Engineer: A glutamate on one helix of our target, a caspase-2-like protein from Haliotis, faces the CDR2 loop of the starting nanobody.

The target sequence is MEAVHRDILRKNHSCLVQAIKHVEEVVDKLVQFEVLTIFMKAEIIEKPRTFFDRVRALLDTLPRRGPQAYTLFCKALEECGEIQAMTLLGLETEYPHGHDDLGGYLCMDSIPLRPRTQFKSGSIPFSLGLCR

The starting binder is QVQLQESGGGLVQAGGSLRLSCAASGTDLEFSIAGWYRQAPGKERELVASIFLSGNTKYADSVKGRFTISRDNAKNTVYLQMNSLKPEDTAVYYCAVRDISSYNYYNRYDYWGQGTQVTVSS

In silico complex, binder last:
Amino acid sequence: MEAVHRDILRKNHSCLVQAIKHVEEVVDKLVQFEVLTIFMKAEIIEKPRTFFDRVRALLDTLPRRGPQAYTLFCKALEECGEIQAMTLLGLETEYPHGHDDLGGYLCMDSIPLRPRTQFKSGSIPFSLGLCR
Amino acid sequence: QVQLQESGGGLVQAGGSLRLSCAASGTDLEFSIAGWYRQAPGKERELVASIFLSGNTKYADSVKGRFTISRDNAKNTVYLQMNSLKPEDTAVYYCAVRDISSYNYYNRYDYWGQGTQVTVSS
């Protein structure tokens, strides 16, 4: 996994733990995509005692799973209908505000404003994390 | 460098059909969210259709059942099939792409084509 993608997962870790609703389905997709092995699925799903600890185990495993792990994780979130996690990671193209150059926010760290775009692009408030 | 080239616009009679194409280079549409937007004179740009990583699609209410977005990963091209066209569909149509492999916390922008004119005469 590239350093920028590892950094995104690290900075959104607590928000993603709260946002993911169907961790076993997401893990099953990642096994299907060959990001995770069946052994890793057992470690992520069977060993942790709480739902939230299962999500933490998933997020802690992904950074070691190769260069496509982040992109395939995003695909798995979408296929599982993980709307809150998708919003956190900017996996939408909706366009509510065309002229505001202040950008959006990230989880935990009121992140710097996004630069102004000359076309008022569909860069909607991004991975907005309000959880702590 | 990412480039998006739209084609297939033009003049068509109401009730007719057009197929728009968006050929991408410098980005991989298999790992991108793609969409079609339109802007009519005096109006704000609006989302028409999106296609997501999984192939799931989303449509504006005004085009549901008439328009179909699709993607050909082998040709790195997104299509918009527009059927039962109405004068209200007259606009410049733009292809937009969010490359998930490069879109992140530090780099939050979408790529846009130059647009293609669609004119529907009554």

Analyst: Every structure and binding effect here is predicted, and none is measured. Numbering runs sequentially along each chain, with no antibody scheme. Each round mutates the best binder so far, the template, and is compared with it.

Engineer: Suppose L53F, N56S and D110Y were present. In CDR2, L53 rests against target C74 and K75, its backbone hydrogen-bonding to target E78, which N56 grazes. D110 in CDR3 has no steady partner. Would this be a poorer binder?

Analyst: Yes, a far poorer one is predicted. No reliable pose emerges, and the blame cannot be assigned to any one mutation.

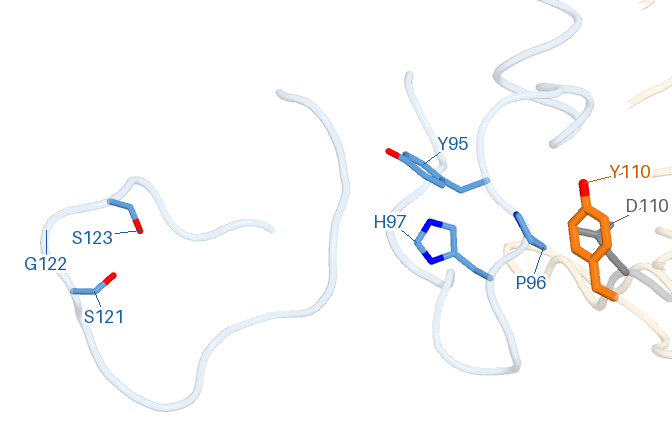
D110Y is shown with target Y95, P96 and H97, with the old side chain gray, the new one orange and target residues blue. The close-ups each come from a single predicted structure, whose polar contacts are dashed; the text follows the consensus of the predictions, so the two can differ.

Engineer: Rate Y103G, which removes a CDR3 ring that only brushes target G90.

Analyst: Harmful, most likely, and the modelled pose is uncertain. So faint a contact does not explain the loss.

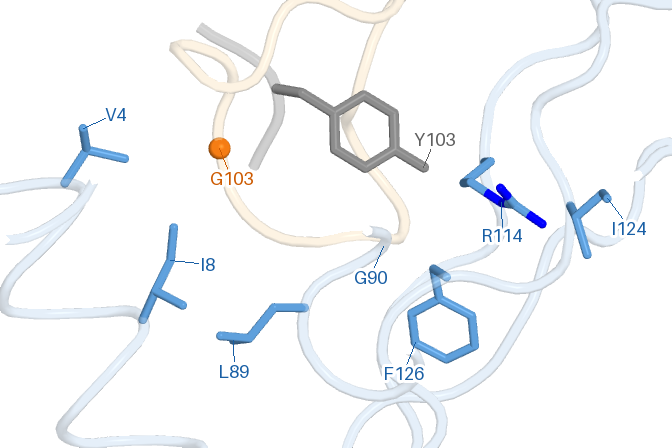
Y103G is laid onto the template's pose, with target V4, I8, L89 and G90.

Engineer: Would L53F and D110Y with Y105I make the binder better? Y105, in CDR3, lies against target I8, K11 and L106.

Analyst: Probably not; it looks far worse, with no dependable pose. This round shares L53F and D110Y with the first, so the effect of shrinking Y105 cannot be separated out.

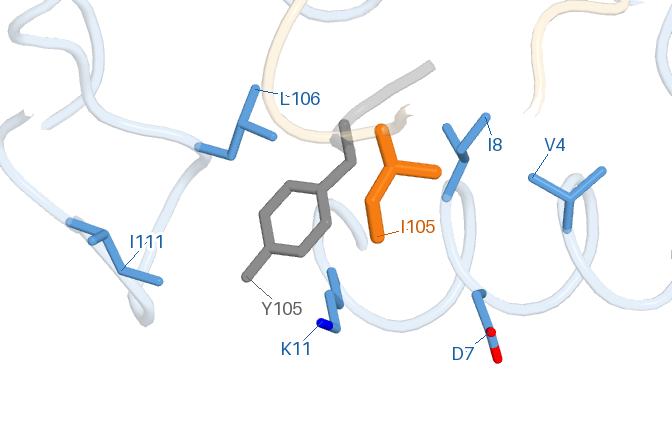
Y105I is shown with target I8, K11 and L106.

Engineer: Suppose S54H were present. This CDR2 serine sits against target E78 and E79, hydrogen-bonding to E78 through both backbone and hydroxyl. Would binding suffer?

Analyst: Yes, severely, by the prediction. There is no trustworthy pose, but a histidine ring may be too bulky where the loop runs so close to the helix.

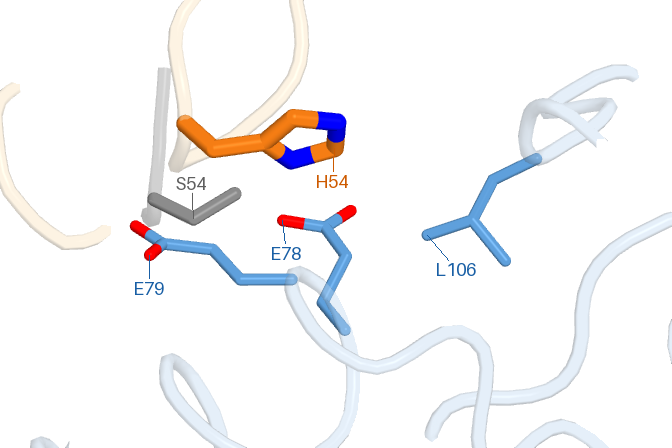
S54H is shown with target E78 and E79.

Engineer: Rate D110N, at the CDR3 aspartate with no steady contact.

Analyst: Most likely harmful. Asparagine keeps the size and drops the charge, but the pose is unresolved and the contacts offer no explanation.

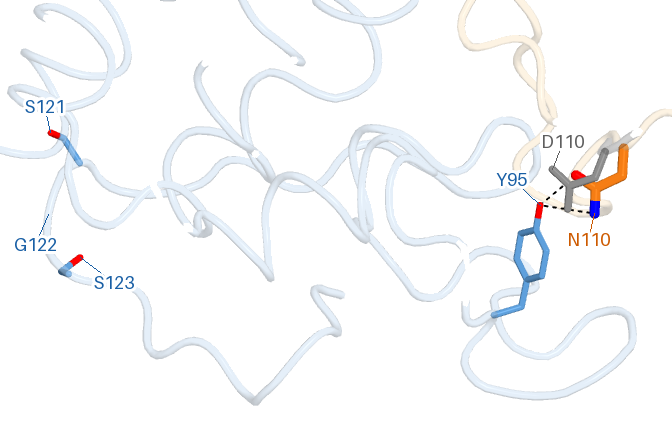
D110N is shown with target Y95, S121, G122 and S123.

Engineer: Would D110Y alone, at that same unpartnered position, make the binder better?

Analyst: Probably not; it looks worse, again without a clear pose or cause. The rounds combining it with other mutations fare worse still, suggesting that its companions add damage.

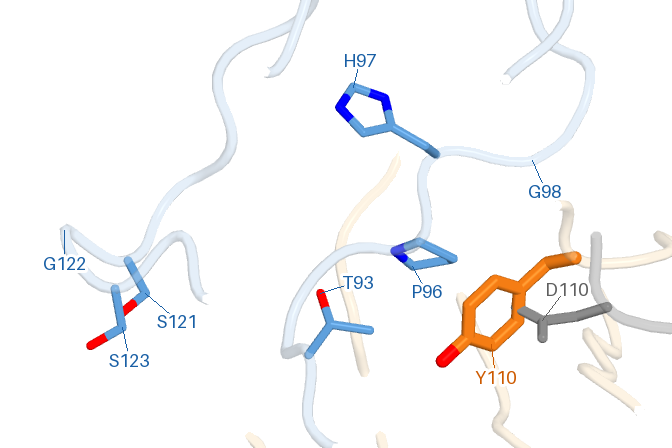
D110Y is shown with target T93, P96, H97 and S123.

Engineer: Suppose S54A, R98M and Y103G came together. S54 bonds to target E78, R98 in CDR3 hydrogen-bonds to the backbone of target G90 and E92, and Y103 skims that glycine. Would this be a poorer binder?

Analyst: No, a far better one is predicted, and it becomes the template. In a shifted pose, A54 keeps the backbone bond and packing, while binder N56 now hydrogen-bonds to target E78. M98 and G103 make only glancing contacts, and binder N104 leaves target V4 and I8. The serine hydroxyl appears dispensable here, but no single mutation earns the credit, and Y103G alone is unfavorable.

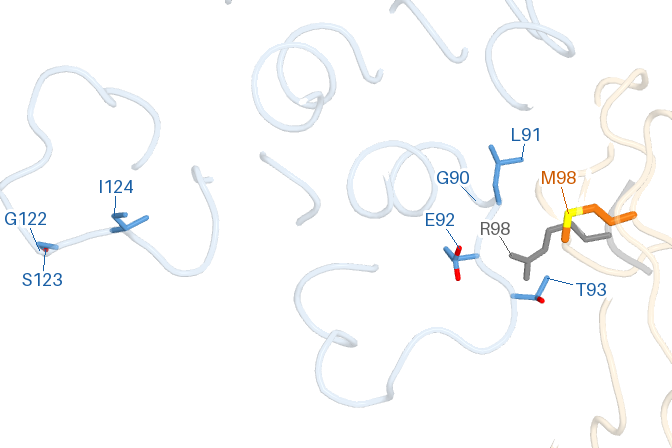
R98M is shown with target G90, L91, E92 and T93.

Engineer: Rate F31T, F52Q and I100H on this template. F31 in CDR1 leans on target T71, and F52 in CDR2 grazes target E78, L91 and T93. I100 in CDR3 nestles against target Y70, T71 and L91, with a backbone bond to H5.

Analyst: Very harmful, most likely, with no convincing pose. All three swap hydrophobic side chains for more polar ones, which plausibly weakens packing, though their shares are unknown.

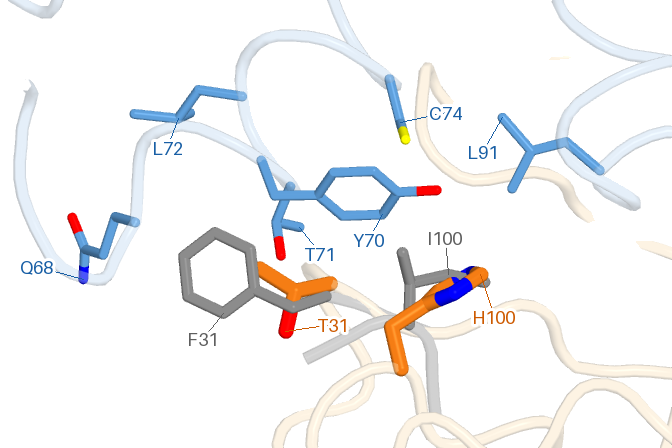
I100H and F31T are laid onto the template's pose, with target Y70, T71, C74 and L91.

Engineer: Would F52N, I100T and S102T make the binder better? The first two positions have the contacts just described, and S102 in CDR3 lightly touches target H5.

Analyst: Probably not; it looks far worse and finds no settled pose. Making binder positions 52 and 100 polar is the common thread, hinting that at least one needs a hydrophobic side chain.

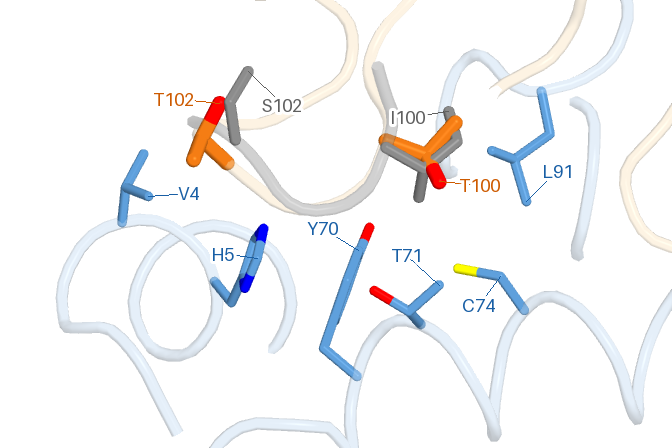
I100T and S102T are laid onto the template's pose, with target H5, Y70 and L91.

Engineer: Suppose A54L, Y106W and Y109S were present. A54 adjoins target E78 and E79. In CDR3, Y106 covers target L89 and G90, and Y109 packs against and hydrogen-bonds to target T93. Would binding be poorer?

Analyst: Yes, far poorer in the prediction, and the binder docks differently. L54 moves to target C74 and L91, W106 meets target T87, and S109 has no lasting contact. Leucine may not fit beside target E78, but the other mutations could also drive the move.

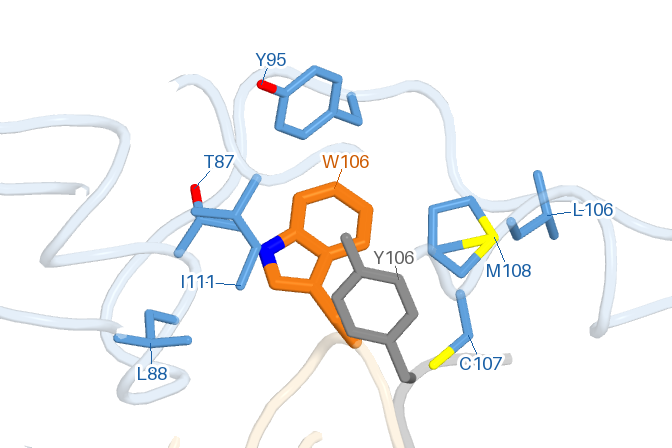
Y106W is shown with target T87 and L88, the old binder laid onto the new pose.

Engineer: Rate N104D, N107G and D110Q. None of these CDR3 residues holds a steady contact in the template.

Analyst: Beneficial, most likely, and all three carry forward. The pose shifts, and G107 forms a backbone-to-backbone hydrogen bond with target G90, while D104 and Q110 remain unpartnered. Glycine may let the two main chains approach, although this round does not isolate it.

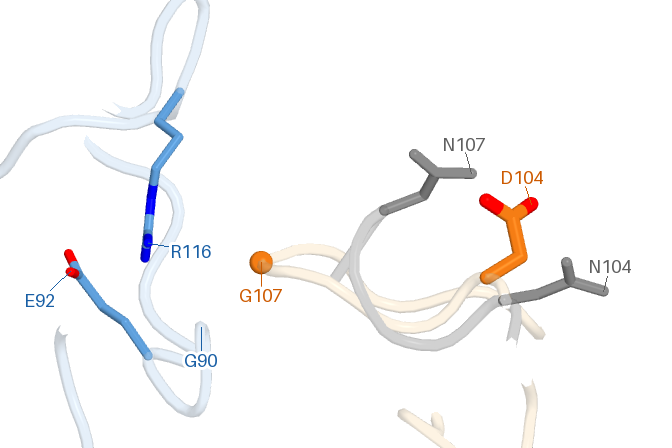
N107G and N104D are shown with target G90, E92 and R116, the old binder laid onto the new pose.

Engineer: Would M98Q make the binder better? The methionine now rests on target T93.

Analyst: Probably, yes, and this becomes the template. Q98 hydrogen-bonds to the backbone of target G90 and E92, as the original arginine does. With a shift in pose, binder Y105 gains packing against target L89 and binder Y109 against target E92, though binder I100 leaves target T71. An amide likely suits this exposed backbone better than methionine, whose side chain cannot donate hydrogen bonds.

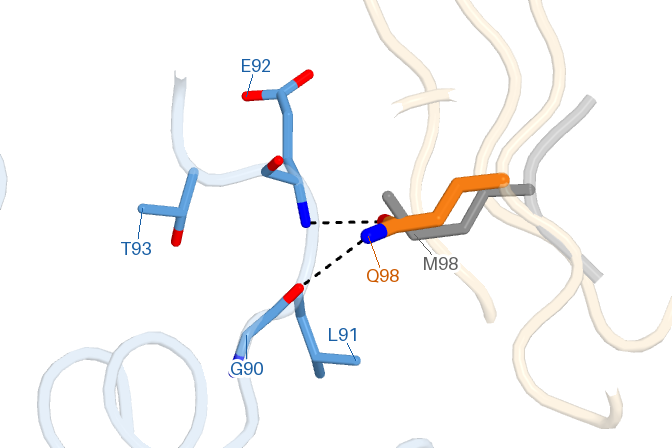
M98Q is shown with target G90, L91, E92 and T93.

Engineer: Suppose G107Y replaced the glycine that pairs with the backbone of target G90. Would this be a poorer binder?

Analyst: Yes, it is expected to be far poorer. Y107 merely brushes target L113, and the shifted pose loses both that pairing and the bonds from binder Q98 to the target backbone. A large ring probably prevents the close approach.

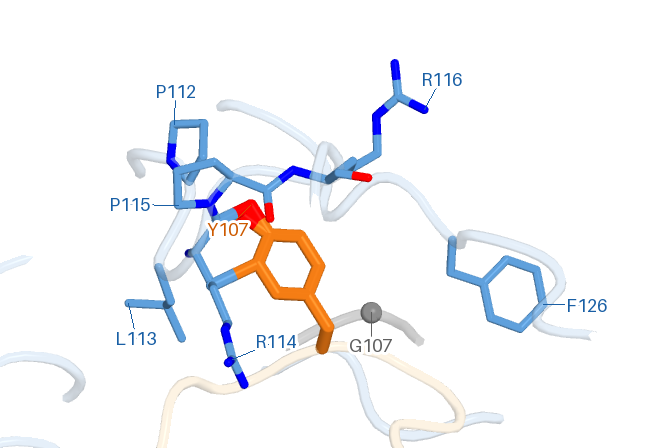
G107Y is shown with target L113, R114 and P115, the old binder laid onto the new pose.

Engineer: Rate N56D. This CDR2 asparagine lies against target E78 and hydrogen-bonds to it through backbone and side chain.

Analyst: Harmful, most likely. The backbone bond survives, but the side-chain bond goes, and as the pose shifts binder K58 loses its salt bridge to target E92. The likely cause is that aspartate replaces a hydrogen-bond donor with a negative charge right beside the glutamate.

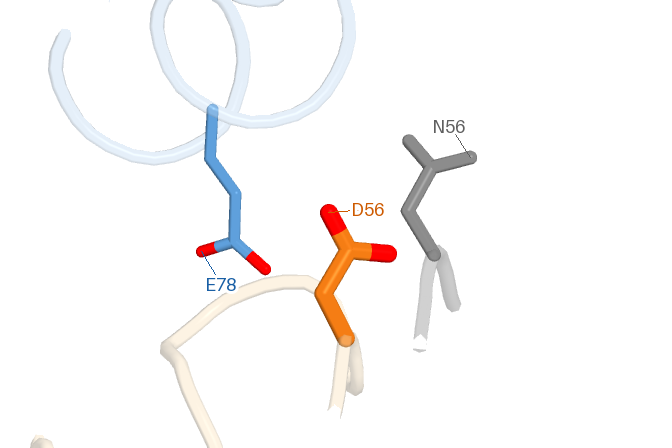
N56D is shown with target E78.

Engineer: Would F52M make the binder better? By now the ring is seated against target E78, M86 and E92.

Analyst: Probably not; it looks far worse. M52 reaches the same residues, but the pose shifts. Despite new contacts with target T93 and E94, CDR3 loosens: binder Q98, Y105 and Y106 lose contacts with target E92, L89 and I8, respectively. Hydrophobicity alone seems insufficient, and the rigid ring may help position the binder.

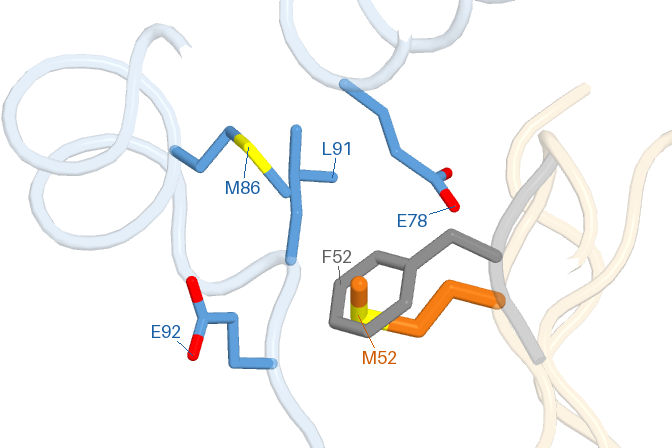
F52M is shown with target E78, M86, L91 and E92.

Engineer: Suppose A54F, Q98S and S102D were present. A54 sits against target E78 and E79, Q98 bonds to the backbone of target G90 and E92, and S102 skims target V4 and H5. Would binding be poorer?

Analyst: Yes, far poorer by the prediction, with no reliable pose. Phenylalanine may crowd the helix and serine may be too short to reach the target loop, but neither effect is isolated.

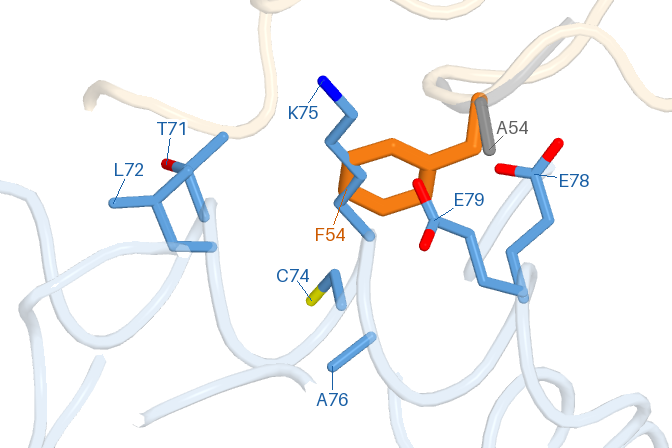
A54F is laid onto the template's pose, with target K75, E78 and E79.

Engineer: Which design comes out best overall?

Analyst: The one carrying S54A, R98Q, Y103G, N104D, N107G and D110Q. It is predicted to bind far better than the start, with a confidently modelled interface.

Its sequence is QVQLQESGGGLVQAGGSLRLSCAASGTDLEFSIAGWYRQAPGKERELVASIFLAGNTKYADSVKGRFTISRDNAKNTVYLQMNSLKPEDTAVYYCAVQDISSGDYYGRYQYWGQGTQVTVSS

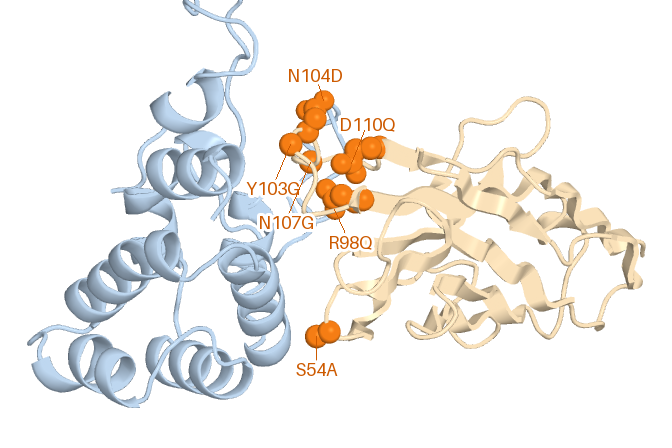
The whole final complex has the target pale blue, the binder pale orange and the side chains that differ from the start as orange spheres.

Engineer: What does this target want from a binder?

Analyst: The predictions favor a CDR2 that surrounds target E78 with hydrogen bonds from the backbone of binder residues 53 to 56. That goes with a small side chain at 54, a neutral donor at 56 and a phenylalanine ring at 52. Along the target loop from G90 to E92, they favor glutamine at binder position 98 and glycine at 107, both bonding to backbone.

Hydrophobic and aromatic packing completes the modelled interface: binder F31 on target T71, binder L53 on target C74 and K75, binder I100 on target Y70 and L91, and binder Y105 and Y106 on target I8 and L89. These positions change only in combinations, so their individual needs are less certain. The predictions disfavor bulk at binder positions 54 and 107, a negative charge at 56, and giving up the ring at 52.